The starting design is a 71-residue minibinder set against a baseplate protein J-like domain-containing protein, possibly a single domain of it.

Target sequence: MTWALEVPGVTRAWCRPHYMGLGTVGVFFMRDDDLNPVPDEQACATVKAYIERQRPVTAELYVFAPKPRAIDFDIRLSPDDEATRTAVVENLSDLLEREGALGVTVLESHLRQAISGALGERDHKLLQPVDDVALQPNEIPVMGAAKWQ

Starting design: DDEIFEAEVRRRAPDAAEFRLTNRTAGRSTEVFVRLAGGRLVIESTGPLDDYEERFAAVIFFRIWEANRAQ

The predicted pose of the binder on its target:
């Protein structure tokens, strides 16, 4: 057996039993690198048909893509220059990639830590979001817009 | 109803995949190895898998397998 090279950007998936009601299971796929991030309807049917041939059906299978939830930021930054703004956005984006998962709560304290860790940042105030950001069960967080006060 | 399983794919080959399966609610992780051998799906794991987890593992494998075929 020859394993492929480790793929950049780990492919992630989630399973929610009973997502569409009792006797169902929802499976959510995140794209492997940025190609074909959502299985099309035919691919889902192919996977379902194969599983049904291999095992007795005990739950109805539904396959989804995670819904992106853009998180917008309102930040007062010191110093407020372009280089520092860029570093903050990069750190926030990296945080959401590392800690983001289906239906998670994005912790406000971790957002502040990411901003404080930005190269060039001396001080800041995180004006939005003011609290933890709770996502819906089908959502995954992504970087939204940043506004600077 | 809040139960959620998460899979992080570690390695893949045309007919095999290795991933970490985490029950987020319980905070437990299991390493799962799935391969297609002689037209049969073989699932091995470092811990017990229930029917939902086995189905999840199979679905992950076939998504990977189909993506490699769909080029």
């Amino acid at each position: 057996m020859t394993w492929a090279l480790e793929v950049p950007g780990v492919t992630r998936a989630w399973c929610r039993p009973h997502y569409m009601g009792l006797g169902t299971v929802g499976v959510f796929f995140m794209r492997d690198d940025d190609l074909n991030p959502v299985p099309d309807e035919q691919a889902c049917a192919t996977v379902k048909a194969y599983i049904e041939r291999q095992r007795p059906v005990t739950a109805e299978l539904y396959v989804f893509a995670p819904k992106p939830r853009a998180i917008d930021f309102d930040i007062r930054l010191s110093p407020d220059d372009e280089a520092t703004r860029t570093a903050v956005v990069e750190n926030l984006s990296d945080l959401l990639e590392r800690e983001g998962a289906l239906g998670v709560t994005v912790l406000e304290s971790h957002l502040r830590q990411a901003i404080s860790g930005a190269l060039g940042e001396r001080d800041h105030k995180l004006l939005q979001p003011v609290d933890d950001v709770a996502l819906q069960p089908n959502e995954i967080p992504v970087m939204g817009a940043a506004k600077w006060q | 109803d809040d139960e959620i399983f998460e899979a992080e794919v570690r390695r893949r080959a045309p007919d095999a995949a290795e991933f970490r399966l985490t029950n987020r609610t319980a905070g437990r992780s299991t390493e799962v190895f799935v391969r297609l051998a002689g037209g049969r799906l073989v699932i091995e794991s470092t811990g017990p898998l229930d029917d939902y987890e086995e189905r999840f593992a199979a679905v992950i494998f076939f998504r990977i397998w189909e993506a490699n075929r769909a080029q």

The binder's first strand pairs, backbone to backbone, with the target strand running from T11 to C15. Its helix covers a largely nonpolar surface that includes target V27, V47, Y50 and I51, while the end of its first strand and the start of its second rest against target W3. Every structure and outcome described here comes from computation, with no experimental measurement behind it.

## Variant 1: F56L

Binder F56, in the helix, packs against target A13, W14, C15 and V27. With leucine in its place, predicted affinity decreases sharply, and the complex cannot be modelled reliably. Leucine is still hydrophobic, but probably too small to cover the surface spanned by the ring.

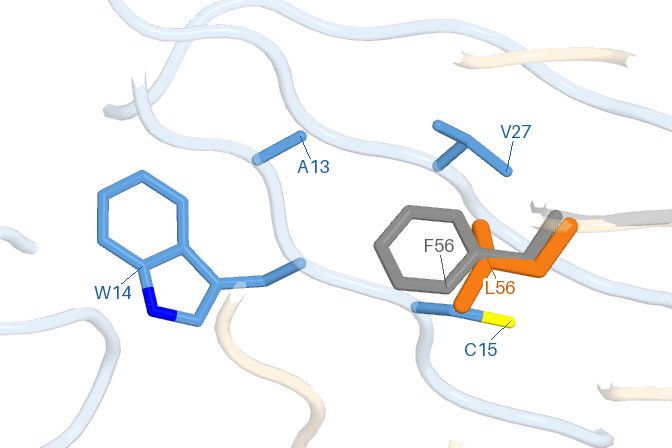
F56L laid onto the earlier pose near target A13, W14, C15 and V27, with the old side chain gray, the new one orange and target residues blue. Throughout, dashed lines are the polar contacts of just the one model drawn; the discussion ignores those that don't recur across predictions.

## Variant 2: E6P and F56L

The same leucine edit is joined by proline at binder E6, a strand residue that forms a salt bridge with target R12 and lies against W14. Predicted affinity again decreases steeply, with no dependable pose. Proline lacks a backbone NH and suits strands poorly, but F56L alone could explain the loss.

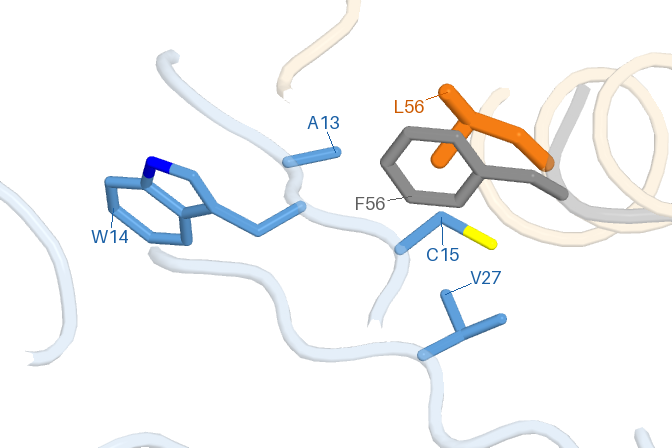
F56L beside target A13, W14, C15 and V27.

## Variant 3: A16V and I60M

Binder A16 touches target M1 and W3 from the second strand, and binder I60 touches target A13 from the helix. Together the edits bring a large decrease in predicted affinity. The binder's placement becomes uncertain, and either change of shape could be responsible.

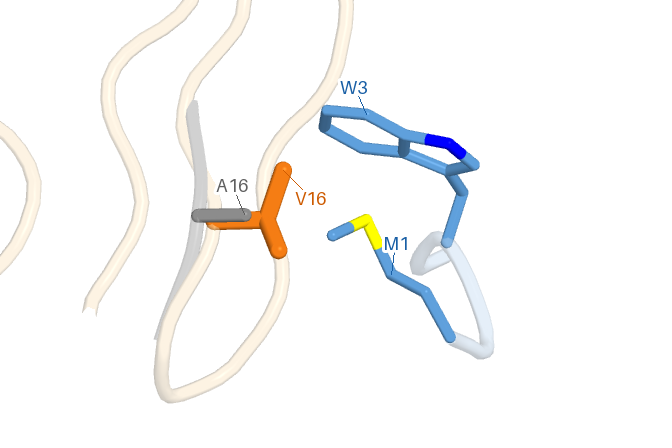
A16V superimposed on the earlier pose, with target M1 and W3.

## Variant 4: E6T

Here binder E6, the partner of target R12 and W14, is edited alone. Predicted affinity decreases, and no convincing pose emerges. Threonine suits a strand, so the cost more likely lies in giving up glutamate's reach or charge.

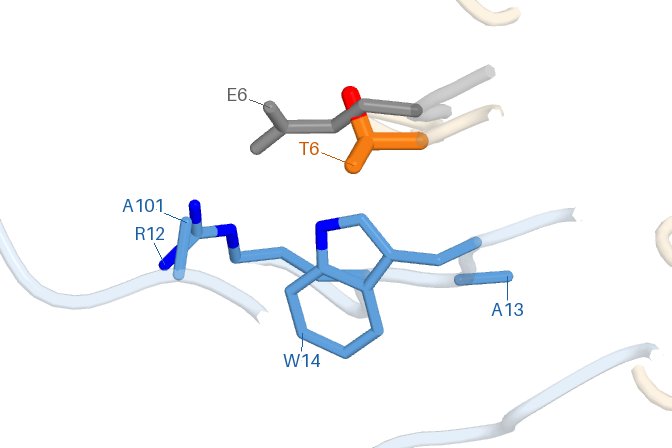
E6T laid onto the earlier pose among target R12, A13, W14 and A101.

## Variant 5: A7D and E54R

Binder A7 shares a backbone hydrogen bond with target A13, and binder E54 forms a salt bridge with target R55. The outcome is a large decrease in predicted affinity, without a trustworthy pose. Aspartate may be hard to bury beside the paired strands, and arginine could repel target R55, but the effects cannot be separated.

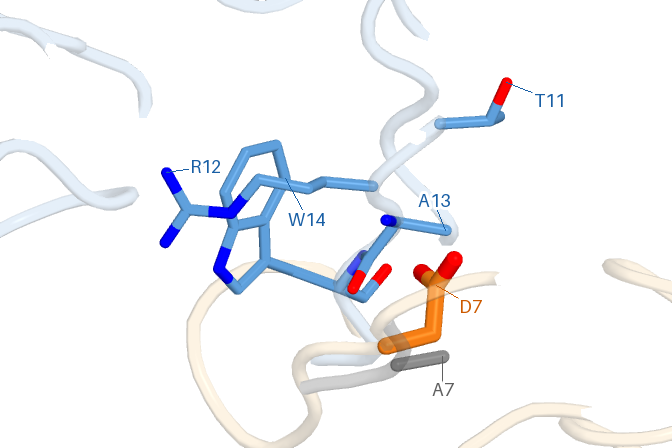
A7D placed on the earlier pose, next to target T11, R12, A13 and W14.

## Variant 6: I4V

In the first strand, binder I4 contacts target W14, R16 and L102. Shortening it leaves predicted affinity essentially unchanged, and the edit is not kept. Valine retains W14 and R16 but misses L102, suggesting that this last contact matters little.

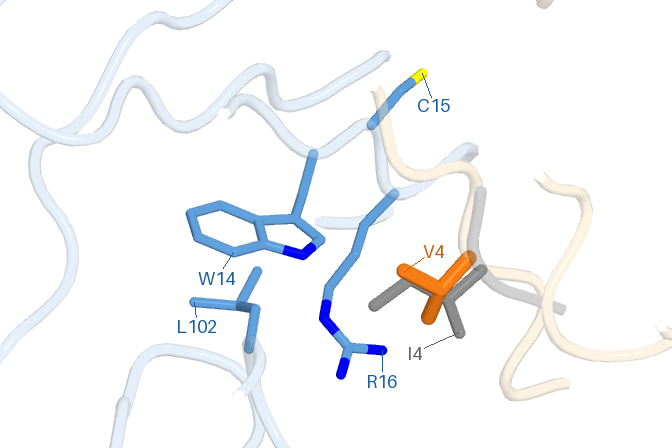
I4V with target W14, C15, R16 and L102.

## Variant 7: F5Y and F62A

Binder F5 bonds through its backbone to target C15 and packs on C15 and P17, while binder F62 meets target V47 and Y50. Predicted affinity increases greatly, and both edits enter the running best. Tyrosine preserves the old contacts, alanine keeps only V47, and the salt bridge from binder E6 to target R12 disappears. A smaller residue at 62 may let the helix settle more comfortably, though neither edit is tested alone.

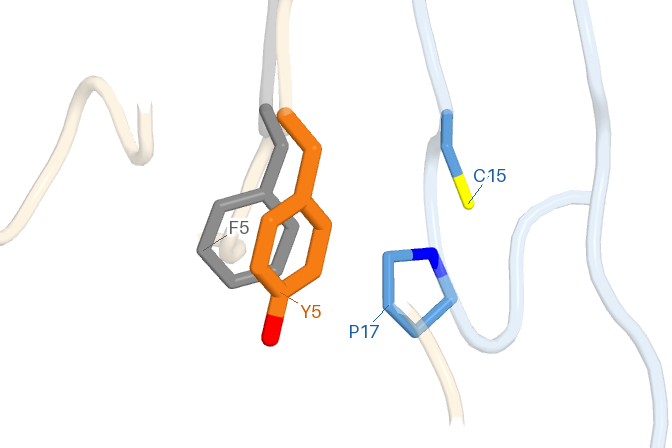
F5Y against target C15 and P17.

## Variant 8: W65R and A70R

Near the binder's C-terminus, W65 rests on target C44 and A70 has no persistent partner. Predicted affinity holds about level, so the running best stands. R65 only grazes target C44 and R70 only grazes D34, and binder R12 gains a hydrogen bond to the backbone of target V7. Both positions appear peripheral in this pose.

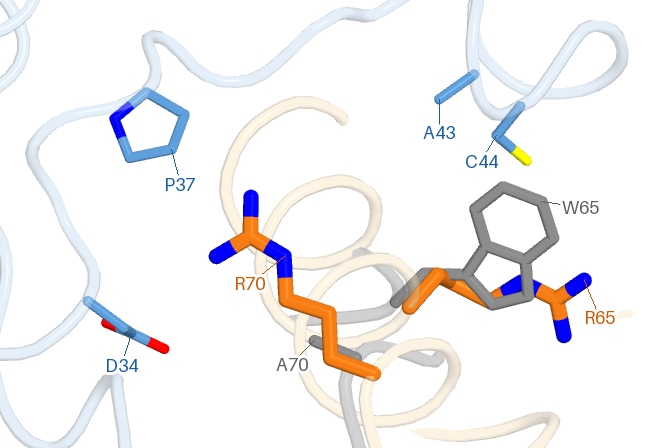
W65R and A70R near target D34, P37, A43 and C44.

## Variant 9: F19M and R55I

Binder F19, in the second strand, makes no lasting target contact. Binder R55, in the helix, lies against target V57 and hydrogen-bonds to the backbone of A59. The pair increases predicted affinity and is carried forward.

M19 also stays off the target, while I55 packs against target I51. New hydrogen bonds link binder R12 to the backbone of target V7 and V10, and binder N68 to that of P8. Isoleucine plausibly suits its nonpolar surroundings, although M19 could contribute through the binder's fold.

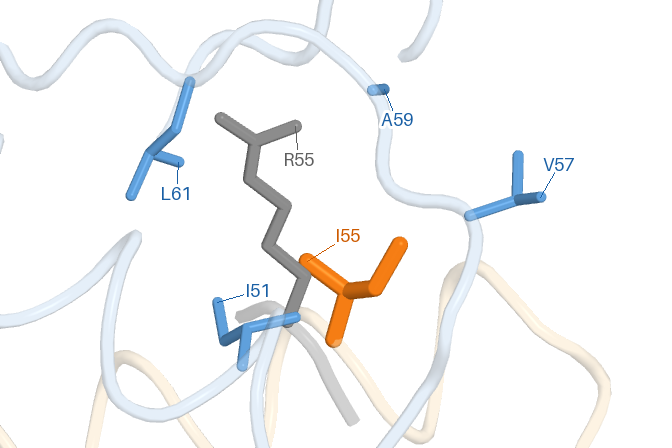
R55I among target I51, V57, A59 and L61.

## Variant 10: A16W and R40Y

Binder A16 sits against target M1 and W3, whereas R40, in the fourth strand, only brushes target Q54. These edits decrease predicted affinity. Y40 remains marginal, W16 finds no stable contact, binder R11 and E18 leave target W3, and binder R12 loses its backbone bond to target A4. The bulky tryptophan may dislodge this end of the target, though it is not tested alone.

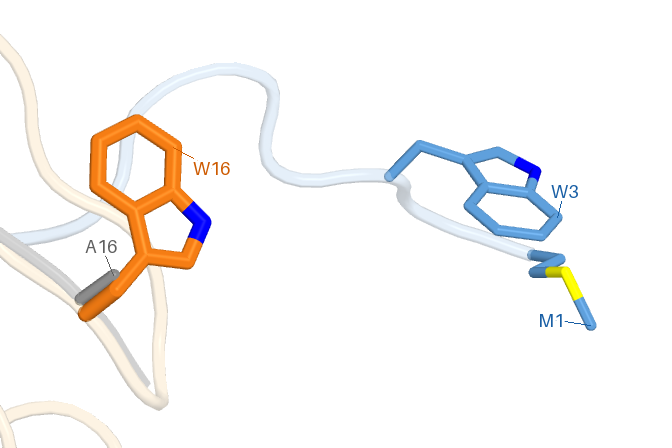
A16W with target M1 and W3.

## Variant 11: R24H

From a loop, binder R24 hydrogen-bonds to the backbone of target L102, while lying near the like-charged target R16. With histidine there, predicted affinity decreases. H24 has no sustained contact; elsewhere, binder E3 gains target P17 and binder E18 loses W3. Arginine's long reach to the backbone seems worth any repulsion it brings.

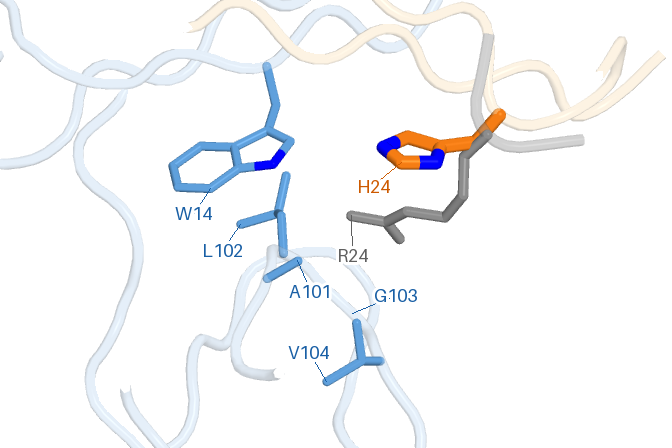
R24H near target W14, A101, L102, G103 and V104.

## Variant 12: R63M

In the running best, helix residue R63 packs against target V10 and F29. A decrease in predicted affinity follows the edit. Methionine keeps both partners and adds target V47, but binder V59 loses F29. Extra nonpolar contact does not help, perhaps because a long side chain here interferes with neighbouring packing.

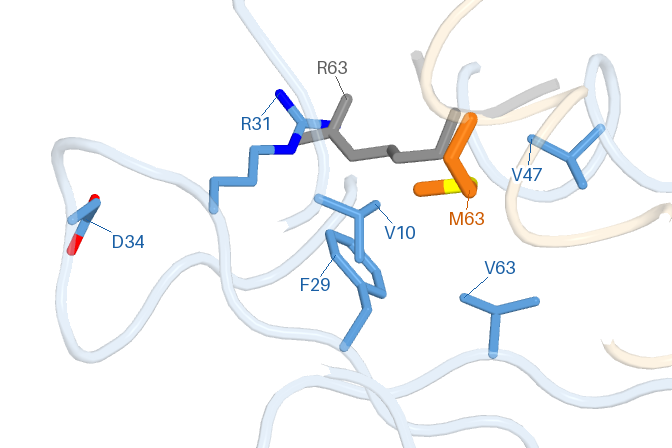
R63M amid target V10, F29, R31, D34, V47 and V63.

## Variant 13: Y5M and E6Q

Binder Y5 pairs with target C15 and covers P17, and binder E6 lies on target W14. Predicted affinity decreases markedly. The new residues keep these contacts, while binder Y52 gains target H18 and binder N68 and Q71 lose target P8. Loss of the ring or the charge may matter, but the local contacts do not explain so large a drop.

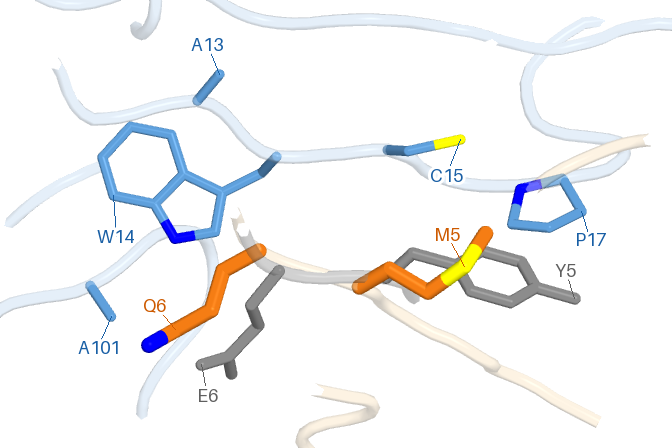
Y5M and E6Q beside target A13, W14, C15, P17 and A101.

## Variant 14: A13G and F56M

Binder A13 touches target W3, and binder F56 spans target A13, W14, C15 and V27. The variant shows a large decrease in predicted affinity. Glycine hardly reaches W3, methionine retains only W14 and C15, and hydrogen bonds to target P8 and V10 vanish. This fits a need for the ring at 56, although glycine may also loosen the strand.

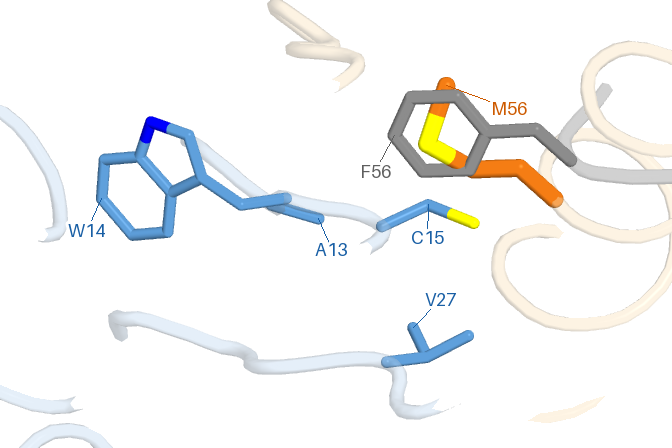
F56M with target A13, W14, C15 and V27.

## Variant 15: R63G

This edit removes the side chain of binder R63, which lies against target V10 and F29. Predicted affinity increases substantially, and G63 joins the running best.

The glycine backbone hydrogen-bonds to target R31. Binder I60 now reaches target V10, and binder P14 reaches V7. Binder R12 gains a salt bridge with target D33 while losing its bonds to A4 and V10, and binder E18 leaves W3. Since uncharged methionine lowers predicted affinity, the benefit probably comes from making room for the helix to approach, despite glycine's usual cost to helix stability.

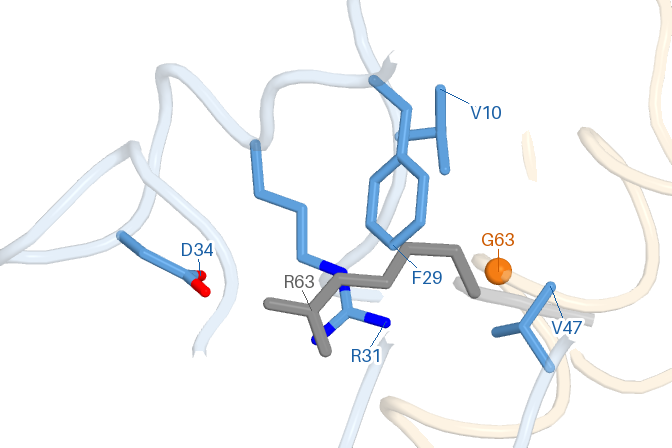
R63G near target V10, F29, R31, D34 and V47.

## Variant 16: A62L

Binder A62 now nestles against target V47, Y50 and I51. Enlarging it decreases predicted affinity sharply. Leucine keeps Y50 and I51 but loses V47, and binder F61, W65 and E66 lose target Y50, T46 and V47, respectively. The extra bulk probably wedges the helices apart, consistent with the earlier gain when F62 gives way to alanine.

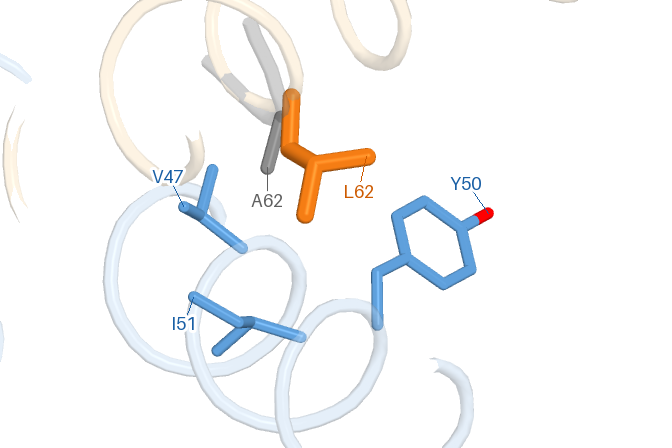
A62L against target V47, Y50 and I51.

## Variant 17: Y52D

Binder Y52, early in the helix, packs on target P17 and V25 and hydrogen-bonds to H18. Predicted affinity barely moves, and the edit is not retained. Aspartate touches only P17, so the other contacts appear dispensable.

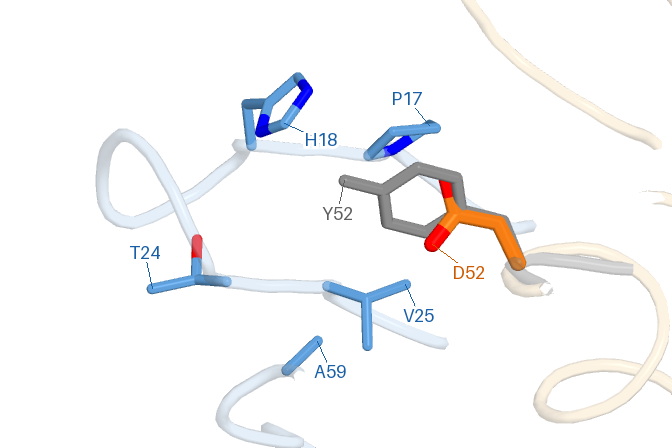
Y52D with target P17, H18, T24, V25 and A59.

## Variant 18: A7F

Binder A7 takes part in the strand pairing through its backbone bond to target A13. Phenylalanine here causes a large decrease in predicted affinity. The ring contacts target V10, T11, R12 and A13, but the backbone bonds from binder positions 7 and 9 are lost, as is binder E6's packing on target W14. It seems to pry the strands apart.

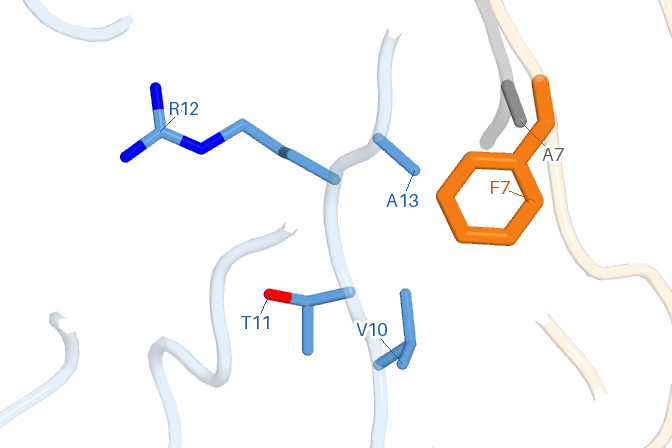
A7F alongside target V10, T11, R12 and A13.

## The final design and what the target favors

The best design overall is variant 15, which carries F5Y, F19M, R55I, F62A and R63G. Its interface is modelled with confidence, and its predicted affinity is far above that of the start.

Final design: DDEIYEAEVRRRAPDAAEMRLTNRTAGRSTEVFVRLAGGRLVIESTGPLDDYEEIFAAVIFAGIWEANRAQ

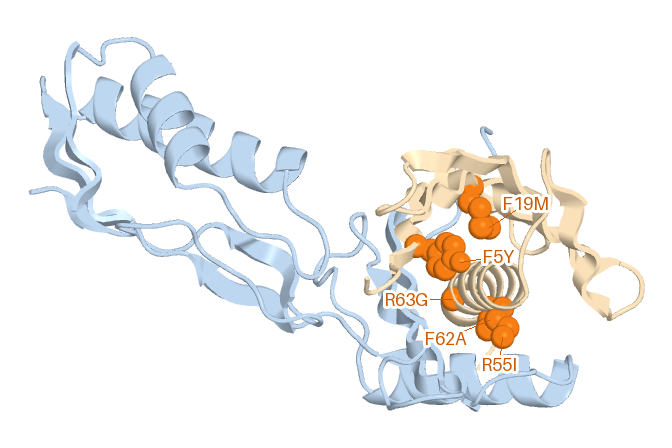
The whole final complex, with the target pale blue, the binder pale orange and side chains that differ from the start as orange spheres.

The predictions favor intact pairing of binder positions 5, 7 and 9 with target C15, A13 and T11, with a small side chain at 7. In the binder's helix, they favor phenylalanine at 56 over target A13 to C15 and V27, alanine at 62 against target V47, Y50 and I51, and glycine at 63 near target R31. They also support keeping binder E6 beside target W14 and binder R24 within reach of the target L102 backbone.

Tyrosine at binder position 5, isoleucine at 55 and alanine at 13 and 16 are favored more tentatively, since the evidence comes from paired edits. Binder positions 4 and 52 tolerate the edits tried, as do 65 and 70 in an earlier background. The changes to avoid, by these predictions, are replacing the ring at 56 with an aliphatic side chain and adding bulk at 7, 62 or 63, where the target appears to need the binder's backbone close.